# Tuning a nanobody against a putative bacterial transcriptional regulator

Target, a putative bacterial transcriptional regulator: MEAVREPAPVAKPARGSKKSRARSRSGIEPNNVRKLRQEAMMSKAELARRAGVSPLTIDRVEAGCPCRMDTKRKILEALGLKPSARAEVWPDIDAQS

Starting nanobody: QVQLQESGGGLVQAGSSLRLACAATGSLSSLNSVGWYRQAPGKQRGMVAIIRSEDNILYADSVKGRFTISRDNAKNTVYLQMNSLKPEDTATYYCHARTQEGWGGEIEFDFYWGQGTQVTVSS

A model of the two together, with the target as the first chain:
């Protein structure tokens, strides 16, 4: 492999919860918020501050709890993403219409 | 597979500029993000700048206004223009790329790192 494959810079404490229980198959909104936050090396508190939401909101979103489009917009902006990138964060966001 | 090769590092005086380049194999348009990270001795690696699809860009607070990330798809290269360099910017700078693979319930990120290029800023 010509590019070195290393653990993501923020993936150090991947212990205990190899598969999140929040991946429940009912009422769950799968998303990449945690992965994108960790890629940018933000804490949950830092992302919450940038998005103008509580850290609990970030916790719930990362666990797959559904949230309103306004909350999604705020999180997108805090991650440096335009609304047109929403499907990269919430892959199923447009499938329900 | 993606291969990344950094260039453009060096020793410069404070206040100077450098431009780093990250050349990739394969098409840059197939990557979900390309970014620059840096690590000084004894410190954790930190994000500097990320350019994502549709040129969505994120900067670390410490470099905003001084550093500019850009993409040239024709040259298959991502650049980091570093202006007004400070001794605190001294670090090994790494290019990092991410792809998004797997669909239908599980999305996996694959990460690719370059070998790094040294930037040293003397006062």
């Amino acid at each position: 492999m010509e590019a070195v494959r290393e653990p993501a810079p923020v993936a150090k404490p991947a212990r205990g919860s190899k598969k999140s229980r929040a991946r429940s198959r009912s009422g769950i909104e799968p998303n990449n918020v945690r992965k994108l936050r960790q890629e940018a090396m933000m804490s949950k508190a830092e992302l919450a501050r940038r998005a103008g939401v509580s850290p609990l909101t970030i916790d719930r979103v990362e666990a797959g709890c559904p949230c309103r489009m306004d909350t999604k917009r705020k999180i997108l902006e805090a991650l440096g993403l335009k609304p047109s990138a929403r499907a990269e964060v919430w892959p199923d966001i447009d499938a329900q219409s | 597979q993606v291969q990344l090769q950094e260039s453009g590092g060096g020793l410069v005086q404070a206040g100077s500029s450098l431009r780093l380049a990250c050349a990739a194999t394969g098409s840059l348009s197939s990557l979900n993000s390309v970014g620059w990270y840096r690590q000084a001795p004894g410190k954790q690696r930190g994000m500097v700048a990320i350019i994502r699809s549709e040129d969505n860009i994120l900067y670390a607070d410490s470099v905003k206004g001084r550093f500019t990330i850009s993409r040239d798809n024709a040259k298959n290269t991502v650049y980091l223009q570093m202006n007004s360099l400070k001794p605190e910017d001294t670090a090994t700078y790494y290019c990092h790329a991410r792809t998004q693979e797997g669909w239908g319930g599980e999305i996996e990120f694959d990460f690719y790192w370059g070998q790094g290029t040294q930037v040293t800023v003397s006062s």

The nanobody began against the target's helical stretch from Lys35 to Ala40, the loop residues Met41 and Met42, and a second patch from Leu79 to Glu88. It met this mix of greasy and charged groups with its three binding loops (CDRs) and part of its framework.

All structures and outcomes here come from a structural model and are plausible but untested predictions. Each step altered the baseline, the best design so far, and changes always refer to the nanobody. Numbering is sequential along each chain, with no antibody scheme.

## 1. S53R

With S53R in CDR2, predicted affinity rose. Serine had hydrogen-bonded to the target's Glu88, whereas arginine found no lasting partner as the nanobody shifted. A positive charge may suit that acidic neighborhood, though the contacts did not explain the gain. Arg53 was carried forward.

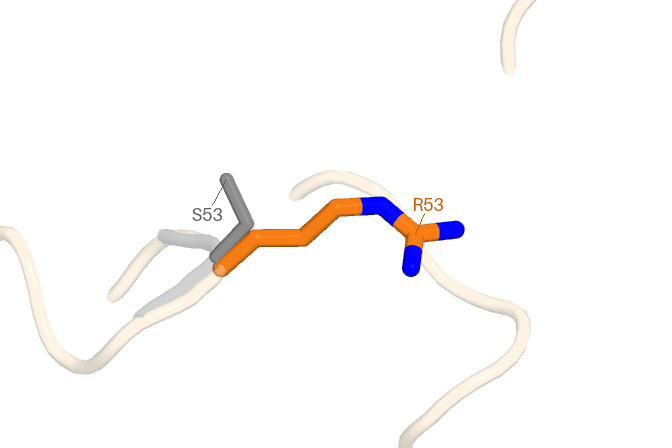
S53R in overlay, with no target residue close enough to draw; close-ups show old side chains in gray, new ones in orange and target residues in blue. Here and below, any dashes link polar atoms that lie close in one sampled model; the discussion ignores those that don't recur across predictions.

## 2. D55N, R98K, G102V, E106D

The predicted effect of D55N in CDR2 with R98K, G102V and E106D in CDR3 was strongly negative, and no reliable complex emerged. Only Arg98 had made substantial contact, through a salt bridge to the target's Glu39. Lysine keeps the charge but perhaps not the geometry, although any of the four changes could have been responsible.

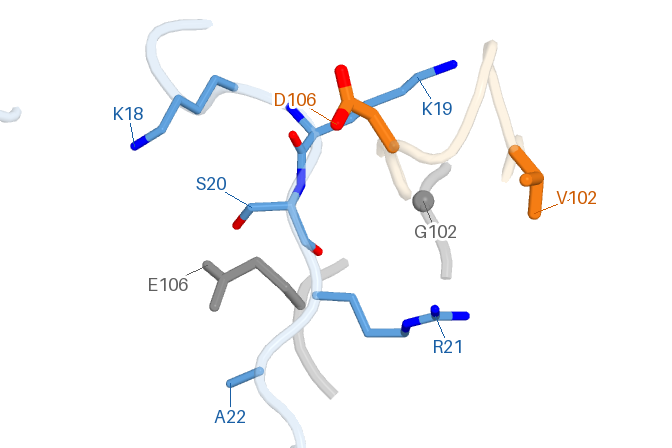
E106D and G102V overlaid near target residues Lys18 to Ala22.

## 3. I50V, R52H, G104E, D110E

Combining I50V and R52H in CDR2 with G104E and D110E in CDR3 was computed to be very unfavorable. The model could not place this variant with confidence. Ile50 had rested against the target's Glu39 and Ala40, while Arg52 bridged Glu39 and the Leu79 backbone. Their shorter replacements may have fallen out of reach.

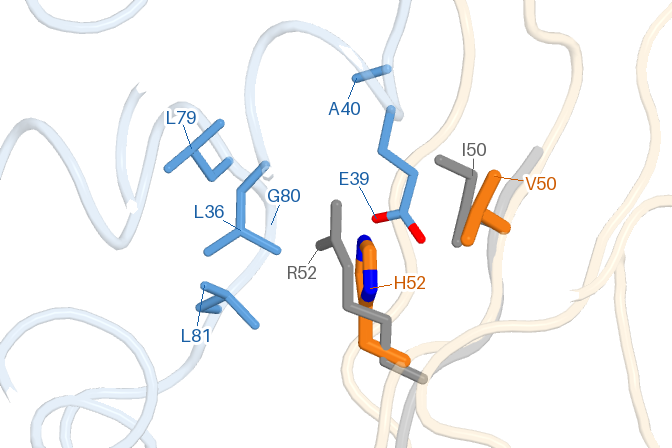
R52H and I50V overlaid beside target Glu39, Ala40 and Leu79 to Leu81.

## 4. N56S, I57M, I107T, F111Y

N56S and I57M in CDR2, plus I107T and F111Y in CDR3, made binding more likely, by the model. Ser56 hydrogen-bonded to the target's Gly80 backbone, where asparagine had used that of Lys82. Thr107 kept its backbone bond to target Lys35 and added a hydrogen bond to Asn32, which isoleucine's side chain cannot make. Met57 and Tyr111 only grazed the target.

As the nanobody resettled, its Gln100 engaged target Glu88 and its Met47 met Met41. No single change could take the credit, and all four entered the baseline.

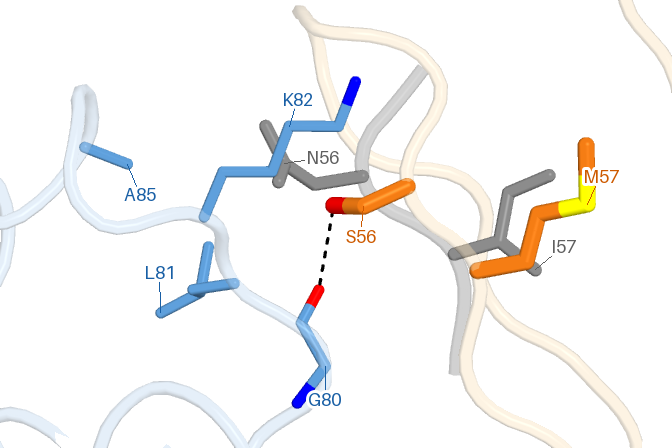
N56S and I57M beside target Gly80, Leu81, Lys82 and Ala85.

## 5. D55G, E108T

Predicted affinity fell sharply with D55G in CDR2 and E108T in CDR3. Neither original residue had held the target, and afterward Gly55 merely brushed its Lys82. The binding position moved, but the contacts left the loss unexplained.

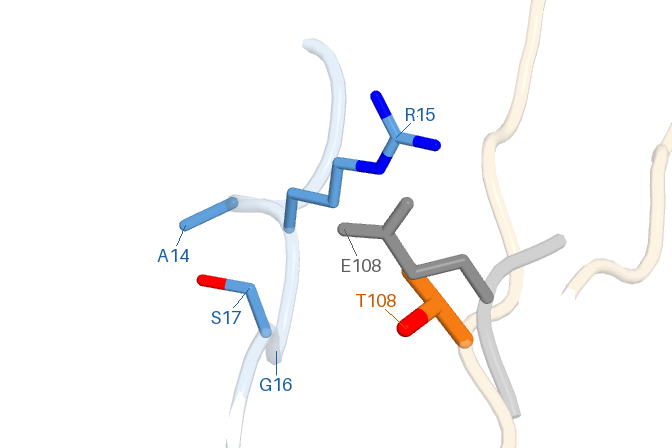
E108T near target residues Ala14 to Ser17.

## 6. S33H

S33H in CDR1 was computed to be unfavorable. Serine had lightly touched the target's Glu39, and histidine made no stable contact. The nanobody's Tyr111 picked up Glu39, but its Gln100 and Met47 lost their holds on target Glu88 and Met41. The bulkier ring probably nudged the interface out of register.

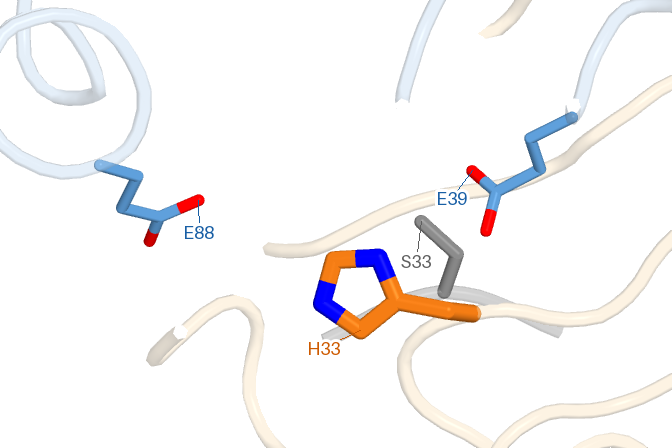
S33H with target Glu39 and Glu88.

## 7. R98I, E101Y, G104T, F109L

The CDR3 changes R98I, E101Y, G104T and F109L left the design much less likely to bind, by the model, with no dependable placement. Isoleucine could not replace Arg98's salt bridge to target Glu39, and leucine offered less surface than the Phe109 ring had laid across target Asn32, Lys35 and Leu36. These were likelier causes than the peripheral positions 101 and 104.

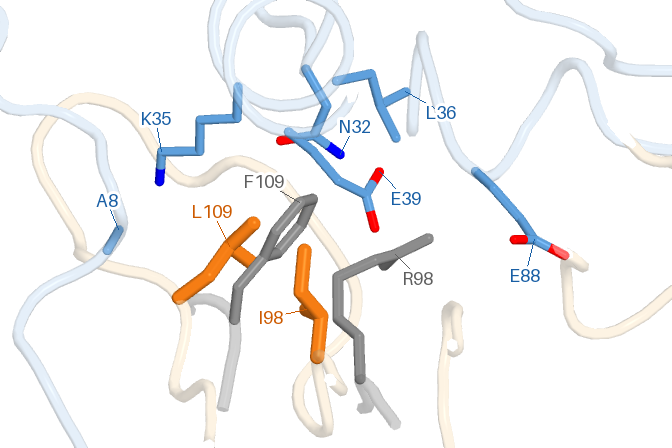
F109L and R98I with target Asn32, Lys35, Leu36 and Glu39.

## 8. R52L, S56Q

For the CDR2 pair R52L and S56Q, the predicted effect was strongly negative, and the binding mode became uncertain. Arg52 had paired with target Glu39 and hydrogen-bonded to the backbone of Leu79 and Gly80; leucine can do neither. Glutamine may also have been too long to reproduce Ser56's bond to Gly80.

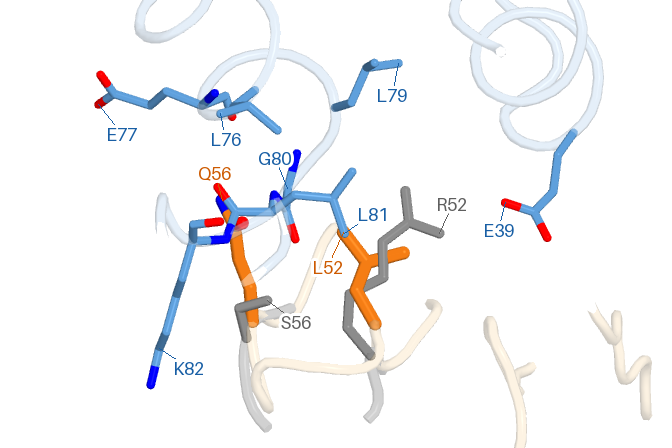
R52L and S56Q overlaid beside target Glu39 and Leu79 to Lys82.

## 9. M57I, G104I, G105W, E108N

M57I in CDR2 with G104I, G105W and E108N in CDR3 lowered predicted affinity steeply. Positions 57 and 105 lost faint contacts, Ile104 still skimmed target Pro91 and Asp92, and position 108 stayed unengaged. Replacing adjacent glycines might have stiffened the loop, but the contacts explained little.

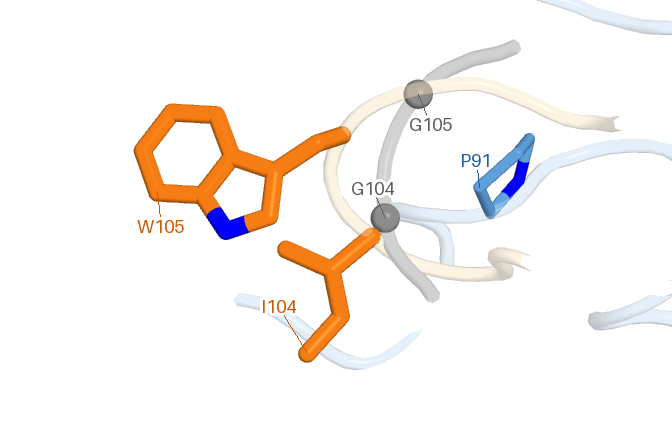
G105W and G104I in overlay near target Pro91.

## 10. Q100N, F109E

Q100N and F109E, both in CDR3, were computed to be highly unfavorable. Asparagine lost glutamine's hold on target Glu88, and glutamate lost the ring's contacts with Asn32, Lys35 and Leu36. The nanobody's Ser56 also let go of target Gly80. Shortening one side chain and charging a hydrophobic one plausibly loosened CDR3's grip.

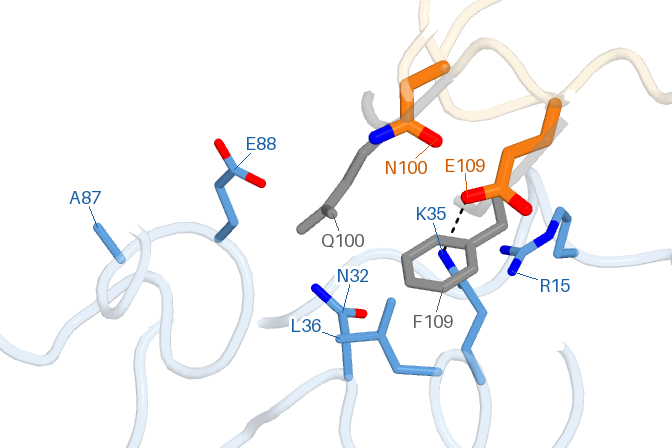
F109E and Q100N with target Asn32, Lys35, Leu36 and Glu88.

## 11. G105A

Predicted affinity fell with G105A in CDR3. A glancing contact with target Pro91 and Asp92 gave way to one with Arg21. As the nanobody moved, its framework residues Met47 and Asp61 parted from target Met41 and Arg49, respectively. Why an added methyl group should do this was unclear.

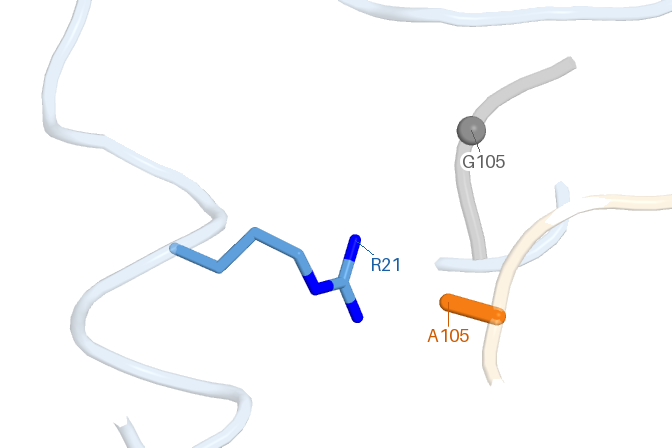
G105A in overlay near target Arg21.

## 12. L58D, E101L

By the model, L58D in CDR2 with E101L in CDR3 made binding far less likely, and no trustworthy arrangement appeared. Glu101 had lacked a regular partner, but Leu58 had nestled against target Met42, Leu79 and Gly80. Placing a charge on that greasy patch was probably the larger cost.

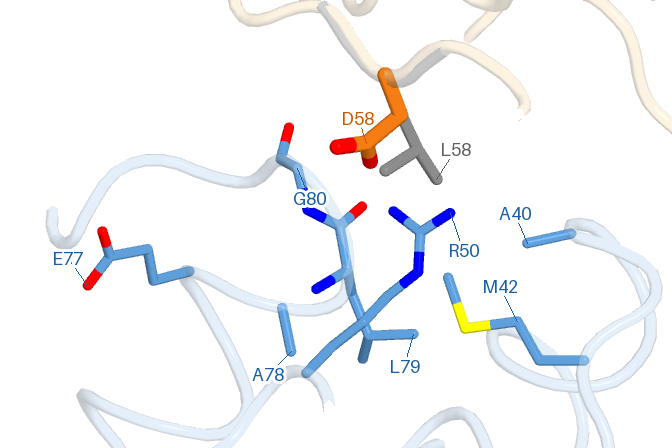
L58D overlaid beside target Met42, Leu79 and Gly80.

## 13. R98P

R98P in CDR3 had a large negative predicted effect. Proline still touched target Glu39 but could not form the salt bridge. The nanobody slid, bringing its Trp103 and Trp113 onto the target while its Met47 and Ser56 lost contacts. This lone change suggested that Arg98's charge mattered, although proline also constrains the backbone.

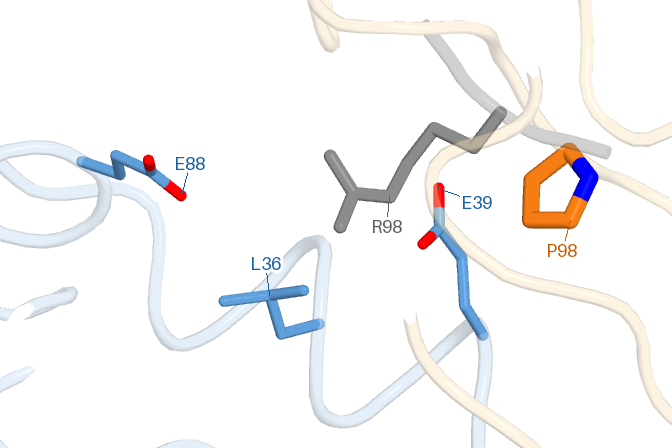
R98P with target Leu36, Glu39 and Glu88.

## 14. R52Y, S56G

Together, R52Y and S56G in CDR2 raised predicted affinity. Tyrosine gave up arginine's salt bridge to target Glu39, but kept the hydrogen bond to the Leu79 backbone and lay against Gly80 and Leu81. Gly56 lost serine's bond to Gly80, while the nanobody's Met57 formed a backbone-to-backbone bond with that same residue.

The ring and the small glycine may have let the loop fit more closely, though their contributions were not separated. Both joined the baseline.

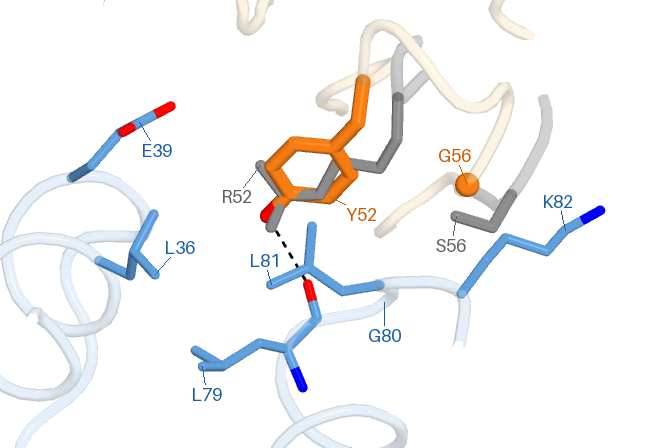
R52Y and S56G with target Glu39 and Leu79 to Lys82.

## 15. E54D, L58A, G104P, E106N

E54D and L58A in CDR2, with G104P and E106N in CDR3, were computed to be very unfavorable, leaving the complex unresolved. Alanine would cover little of Leu58's patch around target Met42 and Leu79. Aspartate shortened a side chain that had touched target Ala85, while keeping its negative charge near Glu88. The CDR3 positions had contributed little contact.

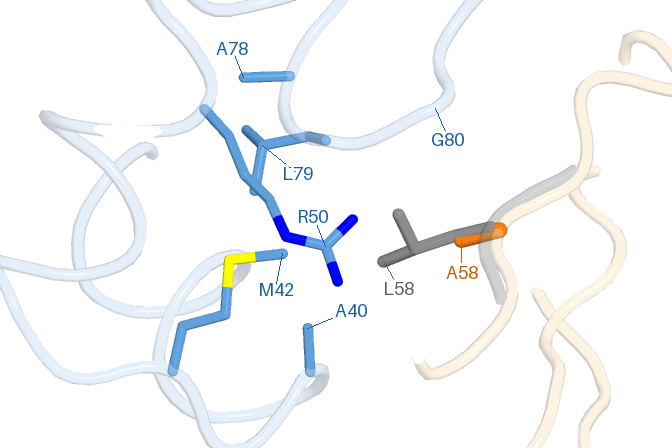
L58A overlaid beside target Met42, Leu79 and Gly80.

## 16. Y52N

Predicted affinity dropped sharply with Y52N in CDR2, and the model found no convincing fit. Asparagine was probably too short to cover target Gly80 and Leu81 while bonding to the Leu79 backbone. A need for both reach and a hydrogen-bond donor would also fit the histidine and leucine variants.

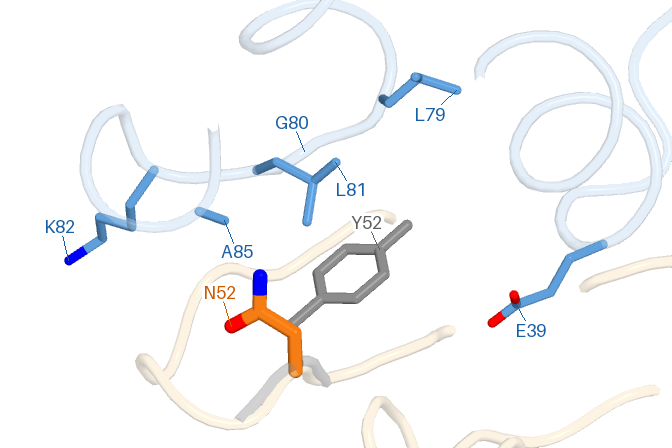
Y52N overlaid beside target Glu39 and Leu79 to Leu81.

## 17. G105I

G105I in CDR3 left predicted affinity about level, so glycine stayed. Slight contacts with target Pro30 and Asp92 were exchanged for one with Arg21. Since isoleucine was tolerated here, bulk alone seemed a poor explanation for alanine's result on the earlier baseline.

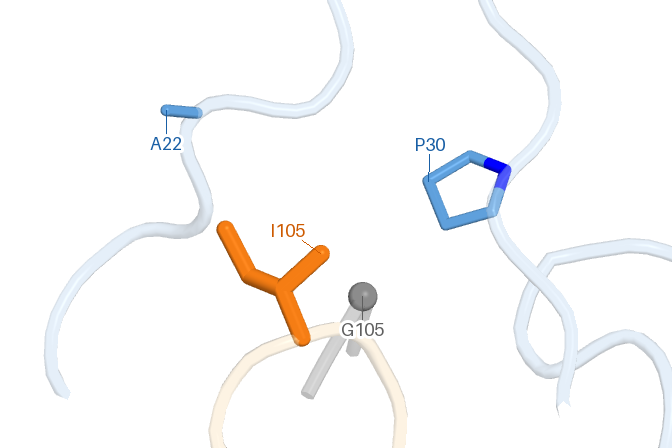
G105I in overlay near target Ala22 and Pro30.

## 18. S33D, E54Q, L58E, E106Q

The predicted effect of S33D in CDR1, E54Q and L58E in CDR2, and E106Q in CDR3 was strongly negative. The nanobody bound in a different orientation, with Glu58 meeting target Arg37 and Gln38 instead of the hydrophobic patch. Asp33 lost serine's hydrogen bond to target Glu39, plausibly through repulsion, and neither glutamine engaged.

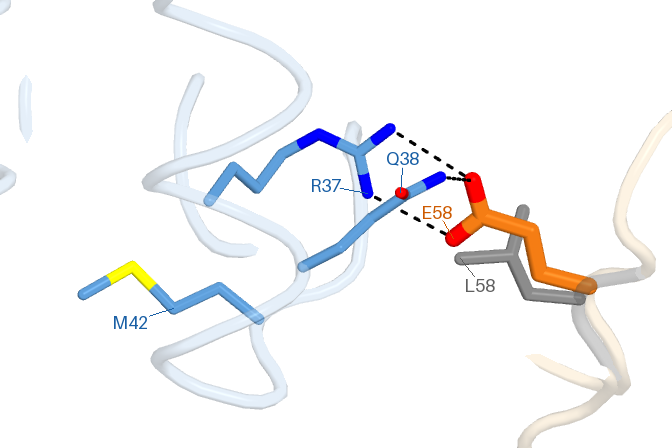
L58E in overlay with target Arg37, Gln38 and Met42.

## 19. S33T, L58F, Y59H, G104S

With S33T in CDR1, L58F and Y59H in CDR2, and G104S in CDR3, the design was far less likely to bind, by the model, and its placement was uncertain. Phenylalanine may have crowded Leu58's patch, or threonine disturbed Ser33's bond to target Glu39. Tyr59 had bonded to target Arg50 through its backbone, and Gly104 was peripheral. The cause was not isolated.

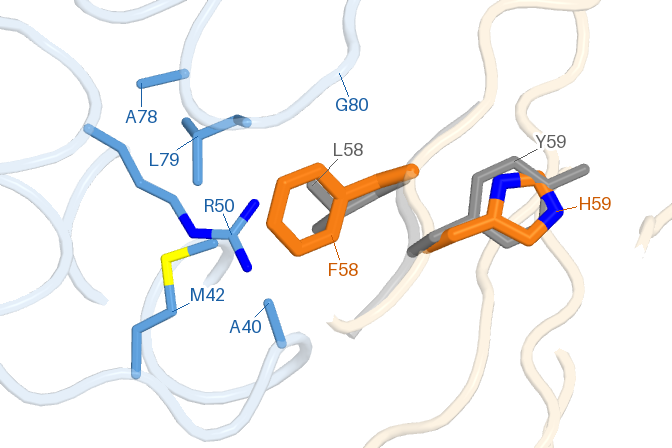
L58F and Y59H overlaid near target Met42, Arg50 and Leu79.

## What the predictions favor

The best design came from step 14: QVQLQESGGGLVQAGSSLRLACAATGSLSSLNSVGWYRQAPGKQRGMVAIIYREDGMLYADSVKGRFTISRDNAKNTVYLQMNSLKPEDTATYYCHARTQEGWGGETEFDYYWGQGTQVTVSS

It carried R52Y, S53R, N56G, I57M, I107T and F111Y. Its predicted affinity was far above the starting design's, and its interface was modelled with confidence.

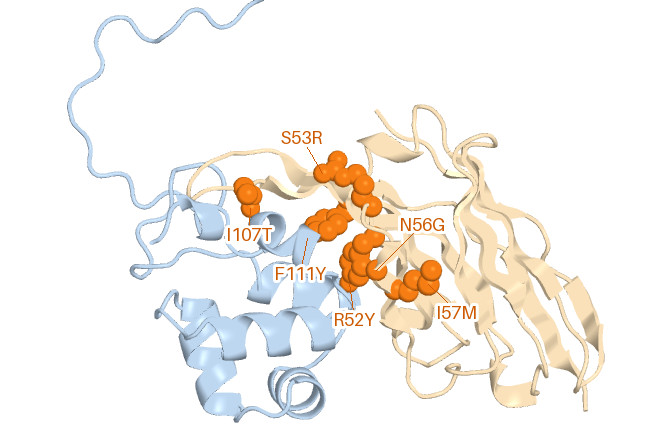
The final complex, with the target in pale blue, the nanobody in pale orange and changed side chains as orange spheres.

Around the target's Glu39, the predictions favor a small polar Ser33 and a positively charged Arg98. Along its Leu79 to Leu81 segment, they favor a long hydrogen-bond donor at 52, especially tyrosine paired with Gly56. Aliphatic Leu58 suits the target's Met42 and Leu79 patch, while aromatic Phe109 and polar Thr107 suit the surface around its Asn32 and Lys35, though these were only changed in groups.

The target's Glu88 was met by Gln100 and by Arg53, which formed a salt bridge in the final model. The framework contributed too, with Tyr37, Arg45 and Met47 against target Glu39 to Met41, and Asp61 paired with Arg49 and Arg50.

The predictions argue against shortening 52, replacing Arg98, putting bulk or negative charge at 33, and placing acids at the hydrophobic positions 58 and 109.